# Mutating a minibinder against Peptidase S24

The target is a bacterial Peptidase S24, or possibly one domain of it.

Target sequence: MSISVLPRRRPLITDGSIASIHGLEIGAERSLPIFSMGVSAGFPSPAEDHLEGRLDLNEHLIPRPTSTFFVRAAGDSMIQAGIFDGDLLVVDRSIEQRKGRIVIASLHGEFTLKRLWQDGGQIELRPENENYESIKVTVDDAFAVWGVVTYVIHKL

Starting binder: GNNSIKPAAYPLKDLEELEKFVKKIEKRFKGKAEMDMLPMPDGDFIYLIVNVNSEEVHDEIIELYEEFIEEEDQ

Predicted starting complex, target first:
Amino acid sequence: MSISVLPRRRPLITDGSIASIHGLEIGAERSLPIFSMGVSAGFPSPAEDHLEGRLDLNEHLIPRPTSTFFVRAAGDSMIQAGIFDGDLLVVDRSIEQRKGRIVIASLHGEFTLKRLWQDGGQIELRPENENYESIKVTVDDAFAVWGVVTYVIHKL
Amino acid sequence: GNNSIKPAAYPLKDLEELEKFVKKIEKRFKGKAEMDMLPMPDGDFIYLIVNVNSEEVHDEIIELYEEFIEEEDQ
Repeated sequence: MSISVLPRRRPLITDGSIASIHGLEIGAERSLPIFSMGVSAGFPSPAEDHLEGRLDLNEHLIPRPTSTFFVRAAGDSMIQAGIFDGDLLVVDRSIEQRKGRIVIASLHGEFTLKRLWQDGGQIELRPENENYESIKVTVDDAFAVWGVVTYVIHKL
Repeated sequence: GNNSIKPAAYPLKDLEELEKFVKKIEKRFKGKAEMDMLPMPDGDFIYLIVNVNSEEVHDEIIELYEEFIEEEDQ
């Protein structure tokens, strides 16, 4: 007979790659028209080619709201993946965590933003910047993937 | 700006414990912490996410959590 005992409880903090973490709050519904890229905006085109239905940005970016949260990126460890300091990341906890995905993960008591790599049984957390080192995940590590980054929103 | 944002995730065992801890944060740090919650993939805990603009507040909330958990686990 086992006694149910909670694991040791310690806060998780950032390794400096994450500026903030936010849950989803769904507000008033909004729809926006979808248009083709502006490169064709100067010419008439068949409606079926360029004009689509209205864009609901929440629906478009957040197909699974109950599994979605947001992260502000910090620092420059992911710049080769096009993620810059201050970018807003859409993160989905329901997406399968496969090699090559950019993830929010916890390791050694810290949240981190990295690219996930798997080869055989080996897992690595890889930055997208040559000035940073990859981290190999061992069987004894307290490691968890919190979600897969699906979108980067970069304000110009 | 200049203000550091320092996210932390605090494991709580259930919604009752979460509400107690949130109330302690609000009482002591009103307006200085932005909070949300996420379940962890392993399912043992609910995590309260706390974002703050100050290293001092960040450290003080960690200390508050440690005191809170010590009381709750006894």

Nothing here was measured: every structure and every effect on binding is a model's prediction.

## I5M+K13Y

With I5M+K13Y in place, the binder is predicted to bind worse than the starting design, our first baseline. Binder I5 originally rests on target A19 and S20, while K13 grazes target R9. The mutant has no reliable pose, so contacts cannot explain the loss.

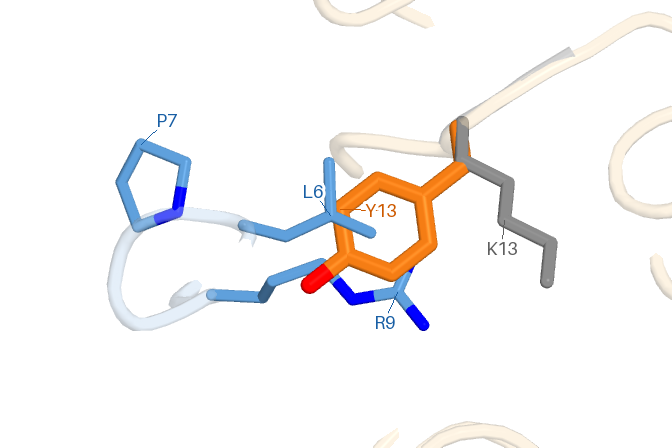
K13Y overlaid on the earlier pose near target L6, P7 and R9, with the old side chain gray, the new one orange and target residues blue. The close-ups each come from a single predicted structure, whose polar contacts are dashed; the description keeps to bonds found in a majority of the models.

## L38K+D44F

The L38K+D44F mutant is expected to associate less readily than the baseline. Binder L38 sits against target F69 and W146, whereas D44 makes no lasting contact. A charge beside those aromatic rings could be costly, but the pose is uncertain and either mutation may be responsible.

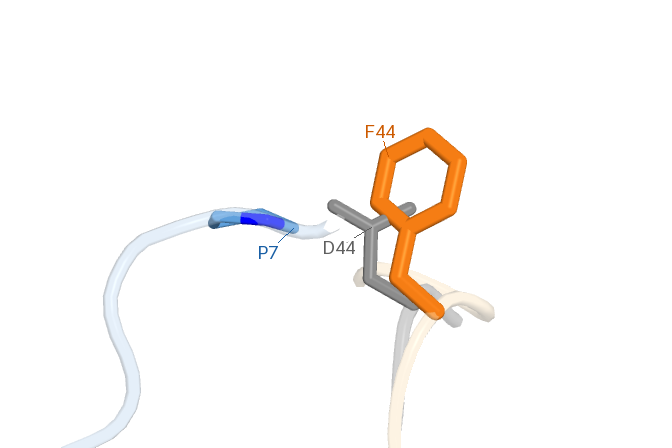
D44F overlaid on the earlier pose near target P7.

## I5E+D44E

I5E+D44E likely makes a tighter binder in the model. Both mutations lie in loops: E5 only brushes target A19 and S20, where isoleucine packed, and E44 just reaches target P7. Binder P41 also settles against target R93. These light contacts don't clearly explain the gain, but the pair becomes the baseline.

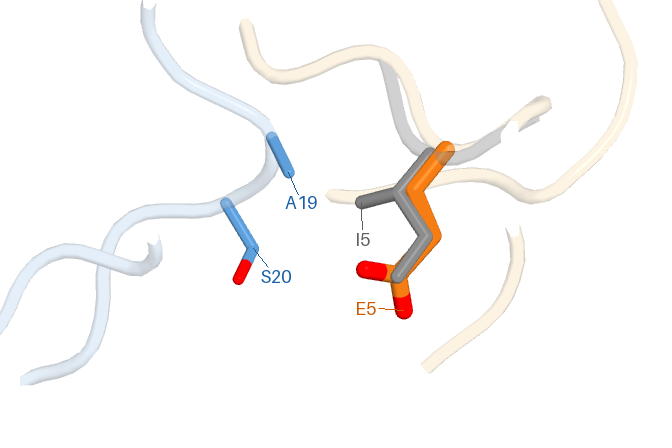
I5E beside target A19 and S20.

## K13Y+L15E

With K13Y+L15E added, predicted binding improves. Y13 packs against target R9, which lysine hardly reached, and an aromatic ring is a natural partner for arginine's flat, charged tip. Position 15, in the first helix, has no steady contact before or after. Binder P41, I62 and Y65 lose packing on target R93, P11 and R9, respectively. Both mutations carry forward, and since K13Y also appeared in the first mutant, its effect may depend on its company.

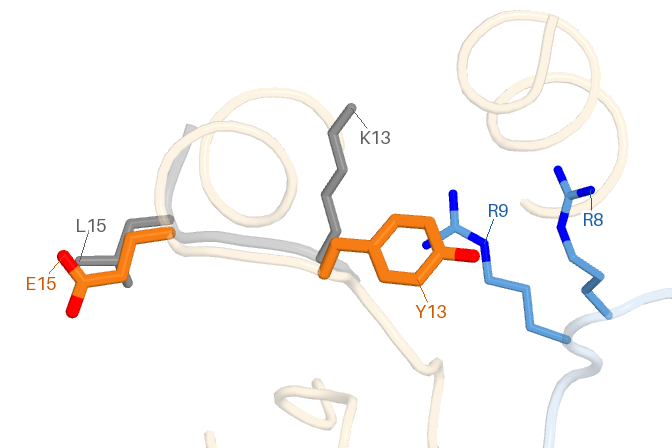
K13Y+L15E with target R8 and R9.

## D36S

The D36S mutant is predicted to associate far more readily than the baseline. On the binder's second strand, serine keeps aspartate's packing against target G23 and hydrogen bonds to its backbone. The pose shifts, and neighboring binder M37 gains a backbone hydrogen bond to target L24, plus packing on L24 and I26. A small, neutral side chain probably lets the two backbones draw together. D36S joins the baseline.

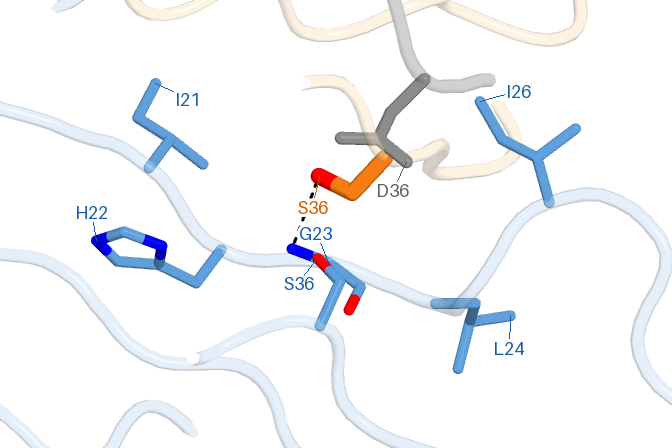
D36S near target I21, H22, G23, L24 and I26.

## Y13L

Y13L makes for a much looser binder, by prediction. Leucine still touches target R9, but the pose moves. Binder P11 loses its backbone hydrogen bond to R9, and binder E5 and P7 leave target A19 and I18, respectively. Tyrosine's ring may help position this whole stretch, so it stays.

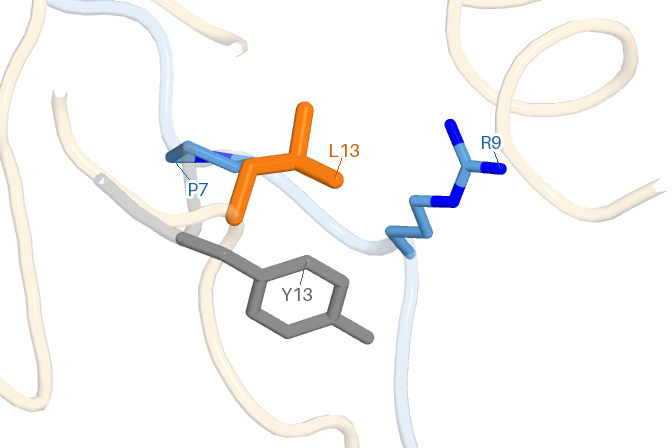
Y13L near target P7 and R9, with the old binder laid onto the new pose.

## Y10Q+E72P

With Y10Q+E72P, modelled binding is much worse. In the baseline, binder Y10 lies against target P11, and E72 skims target R9. Glutamine removes a ring that suits proline packing, while a new proline could disturb the binder's second helix. Without a dependable pose, both explanations remain guesses.

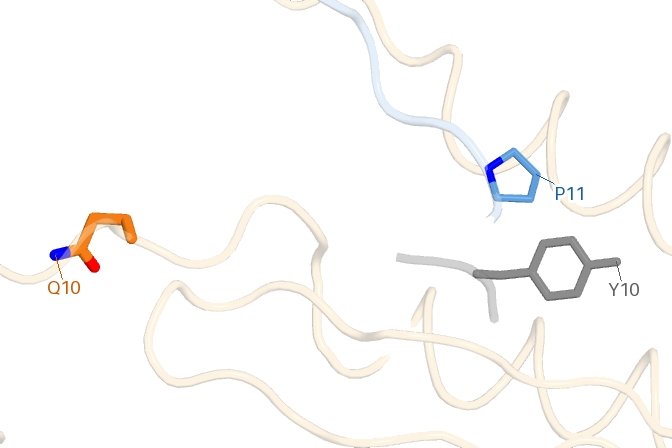
Y10Q overlaid on the earlier pose beside target P11.

## M40S

The M40S mutant is expected to associate more readily than the baseline. Methionine in this loop packs on target W146, whereas serine only grazes W146 and R93. Next door, binder P41 gains contact with target A144, suggesting that the smaller residue lets the loop settle differently. M40S is kept.

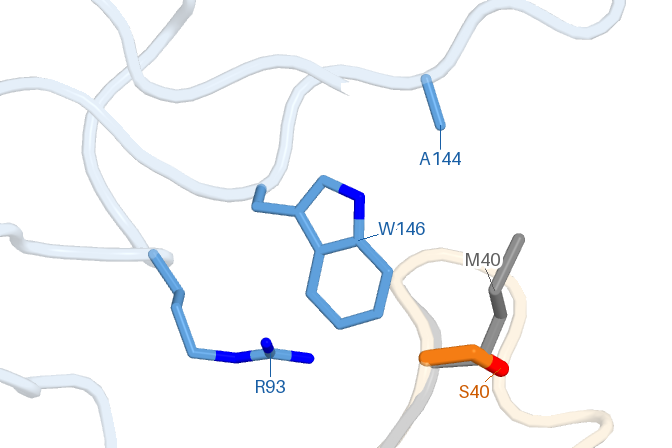
M40S with target R93, A144 and W146.

## L38V+Y47D

L38V+Y47D is predicted to loosen binding greatly. Binder L38 covers target G23, F69 and W146, but the shorter valine scarcely reaches the first two and misses W146. On the third strand, Y47D trades packing on target L12 and W146 for a salt bridge to R9. The pose shifts, and binder Y13 and E17 lose their own contacts with R9. The new charge pair seems poor compensation, and neither mutation is kept.

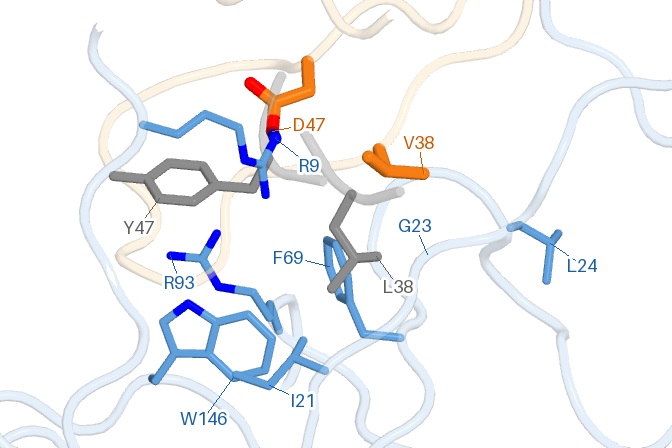
L38V+Y47D among target R9, L12's surroundings, F69 and W146.

## P7Y+A9V

With P7Y+A9V on its first strand, the binder is expected to bind far worse. Y7 touches the same target residues as proline: T14, I18, A19, S20 and I21. V9 preserves alanine's backbone hydrogen bond to target L12 and its packing on F111. Yet the pose shifts, separating binder E34, P41 and N51 from contacts with target H22, A144 and S20, respectively. Added bulk at either position may push the binder out of place.

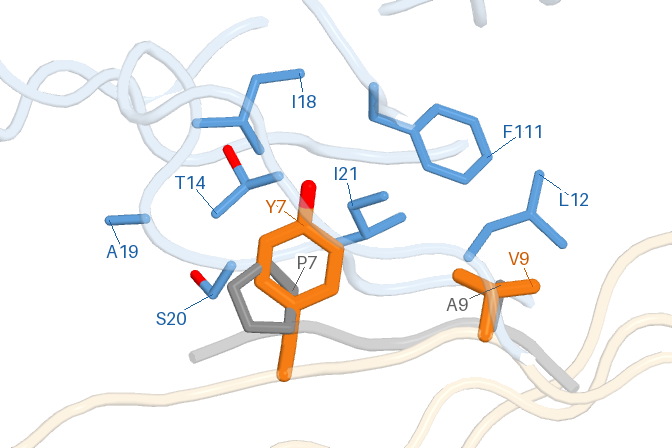
P7Y+A9V against target L12, T14, I18 through I21, and F111.

## Y47F

The Y47F mutant is predicted to associate about as readily as the baseline. Phenylalanine packs on target L12 and W146 just as tyrosine does, which suggests that the ring matters and the hydroxyl adds little. The baseline keeps Y47.

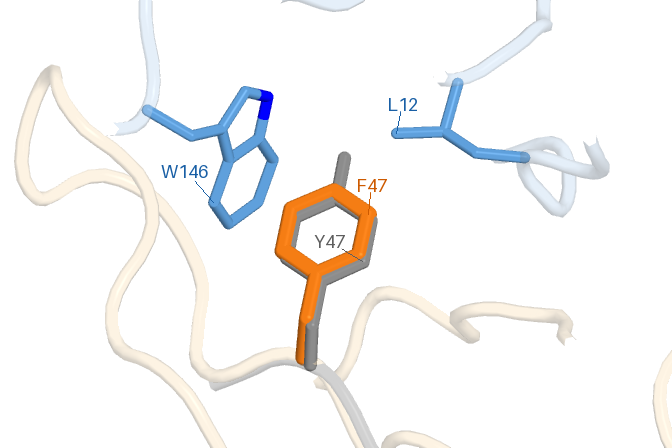
Y47F beside target L12 and W146.

## E19A+I49N

E19A+I49N likely gives a far looser binder in the model. Binder E19 has no steady target contact, while I49, on the third strand, packs against target I21. Polar asparagine is a poor match for that hydrophobic partner, making I49N the natural suspect. However, the pose is unresolved and E19A cannot be excluded.

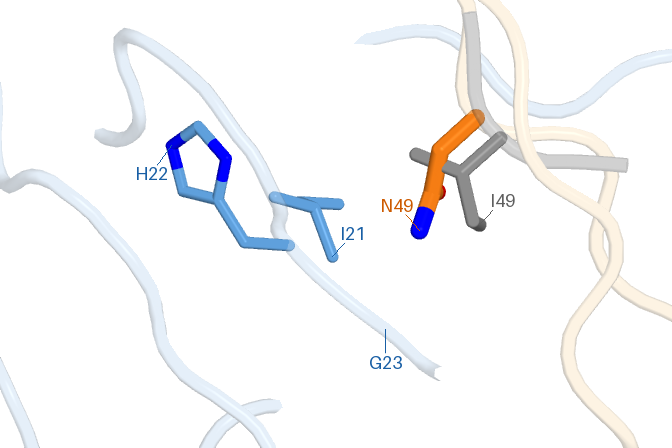
I49N overlaid on the earlier pose near target I21, H22 and G23.

## S36F

With S36F, computed binding is much worse. Phenylalanine spreads over target I21, H22 and G23 but gives up serine's hydrogen bond. Binder A9 and I49 gain packing on target L12 and F111, respectively, while binder M37 loses its backbone bond and packing at target L24 and I26's patch. These are the M37 contacts that D36S brought, so the ring probably wedges the backbones apart. Serine stays.

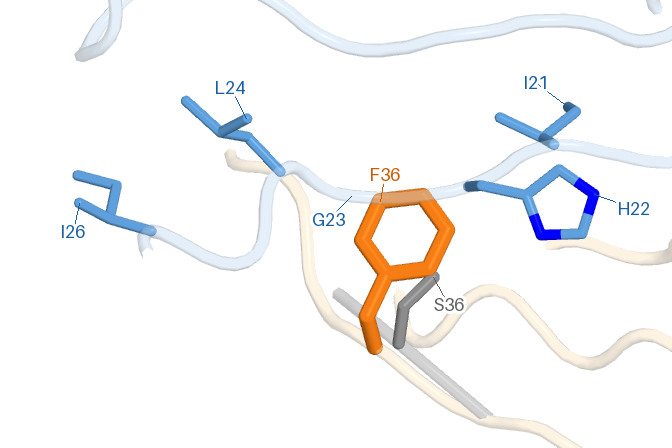
S36F near target I21, H22, G23, L24 and I26.

## L38S

The L38S mutant is expected to associate far less readily than the baseline. Serine hydrogen bonds to target R93 but abandons leucine's packing on G23, F69 and W146. This single mutation supports what the pairs containing L38K and L38V hinted: the patch seems to need a hydrophobic side chain with enough reach. L38 remains.

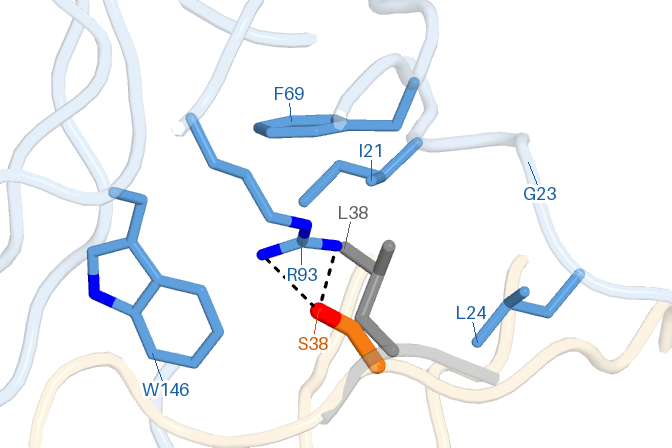
L38S with target G23, F69, R93 and W146.

## M37L+I69V

M37L+I69V leaves predicted binding about the same. L37 retains the backbone hydrogen bond to target L24 and packing on I26, though it no longer packs on L24. V69, like isoleucine, rests on target R9, and binder P41 slips off target A144. The surviving backbone bond may explain the tolerance. The baseline is unchanged.

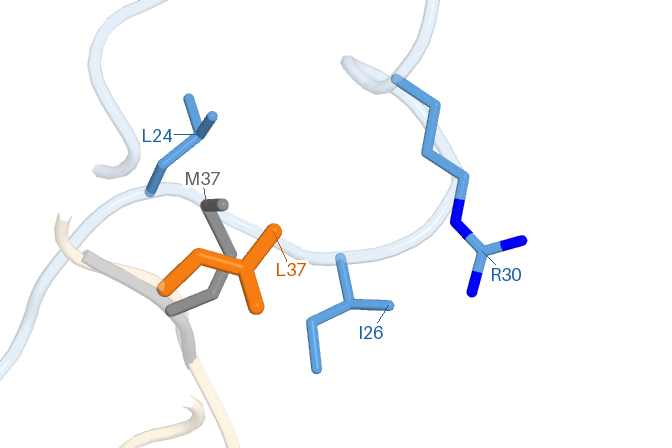
M37L near target L24, I26 and R30.

## P41I+Y65L

With P41I+Y65L, the binder is predicted to bind much worse. I41 keeps proline's contact with target W146 but loses A144, and L65 lets go of target P11. The pose shifts, costing binder P7, E34 and P39 their contacts with target A19, H22 and R93, respectively. Losing proline's rigidity or tyrosine's reach could be responsible, and the pair is dropped.

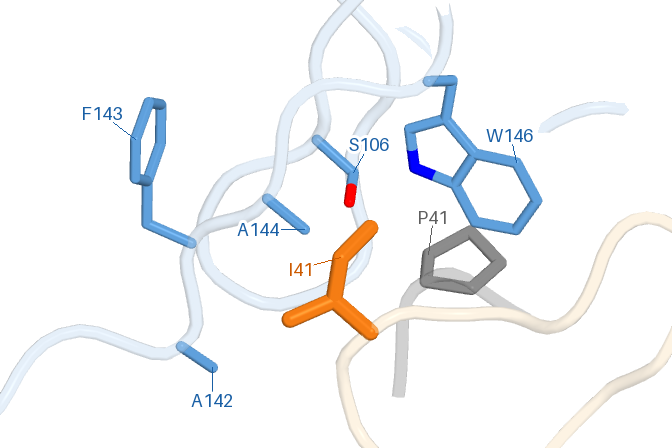
P41I near target A144 and W146, with the old binder laid onto the new pose.

## The final design

The best design carries I5E+K13Y+L15E+D36S+M40S+D44E. It is predicted to bind far better than the start, with a confidently modelled interface in which binder E15 forms a salt bridge to target R30.

Final binder: GNNSEKPAAYPLYDEEELEKFVKKIEKRFKGKAEMSMLPSPDGEFIYLIVNVNSEEVHDEIIELYEEFIEEEDQ

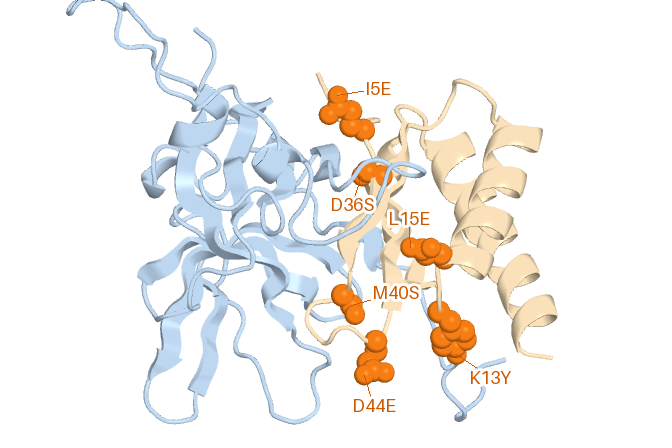
The final complex, with the target pale blue, the binder pale orange and the mutated side chains as orange spheres.

## What this target wants

The predictions favor close backbone contact, with binder A9 bonded to target L12 and binder M37 to target L24. Small, polar serine at binder position 36 appears to enable the second pairing, which phenylalanine disrupts.

Around target F69, W146 and L12, they favor hydrophobic cover: leucine at binder position 38 and an aromatic ring at 47. Position 40 does better with serine than methionine. Target R9 is surrounded by binder Y13 and the acidic E17 and D73, with tyrosine strongly preferred over leucine at 13.

Evidence from paired mutations also favors keeping binder P7 and A9 compact, I49 hydrophobic, and Y10, P41 and Y65 intact, though their individual contributions are unresolved. The moves to avoid are adding bulk where the backbones meet and trading hydrophobic packing at 38 or 47 for a lone polar contact.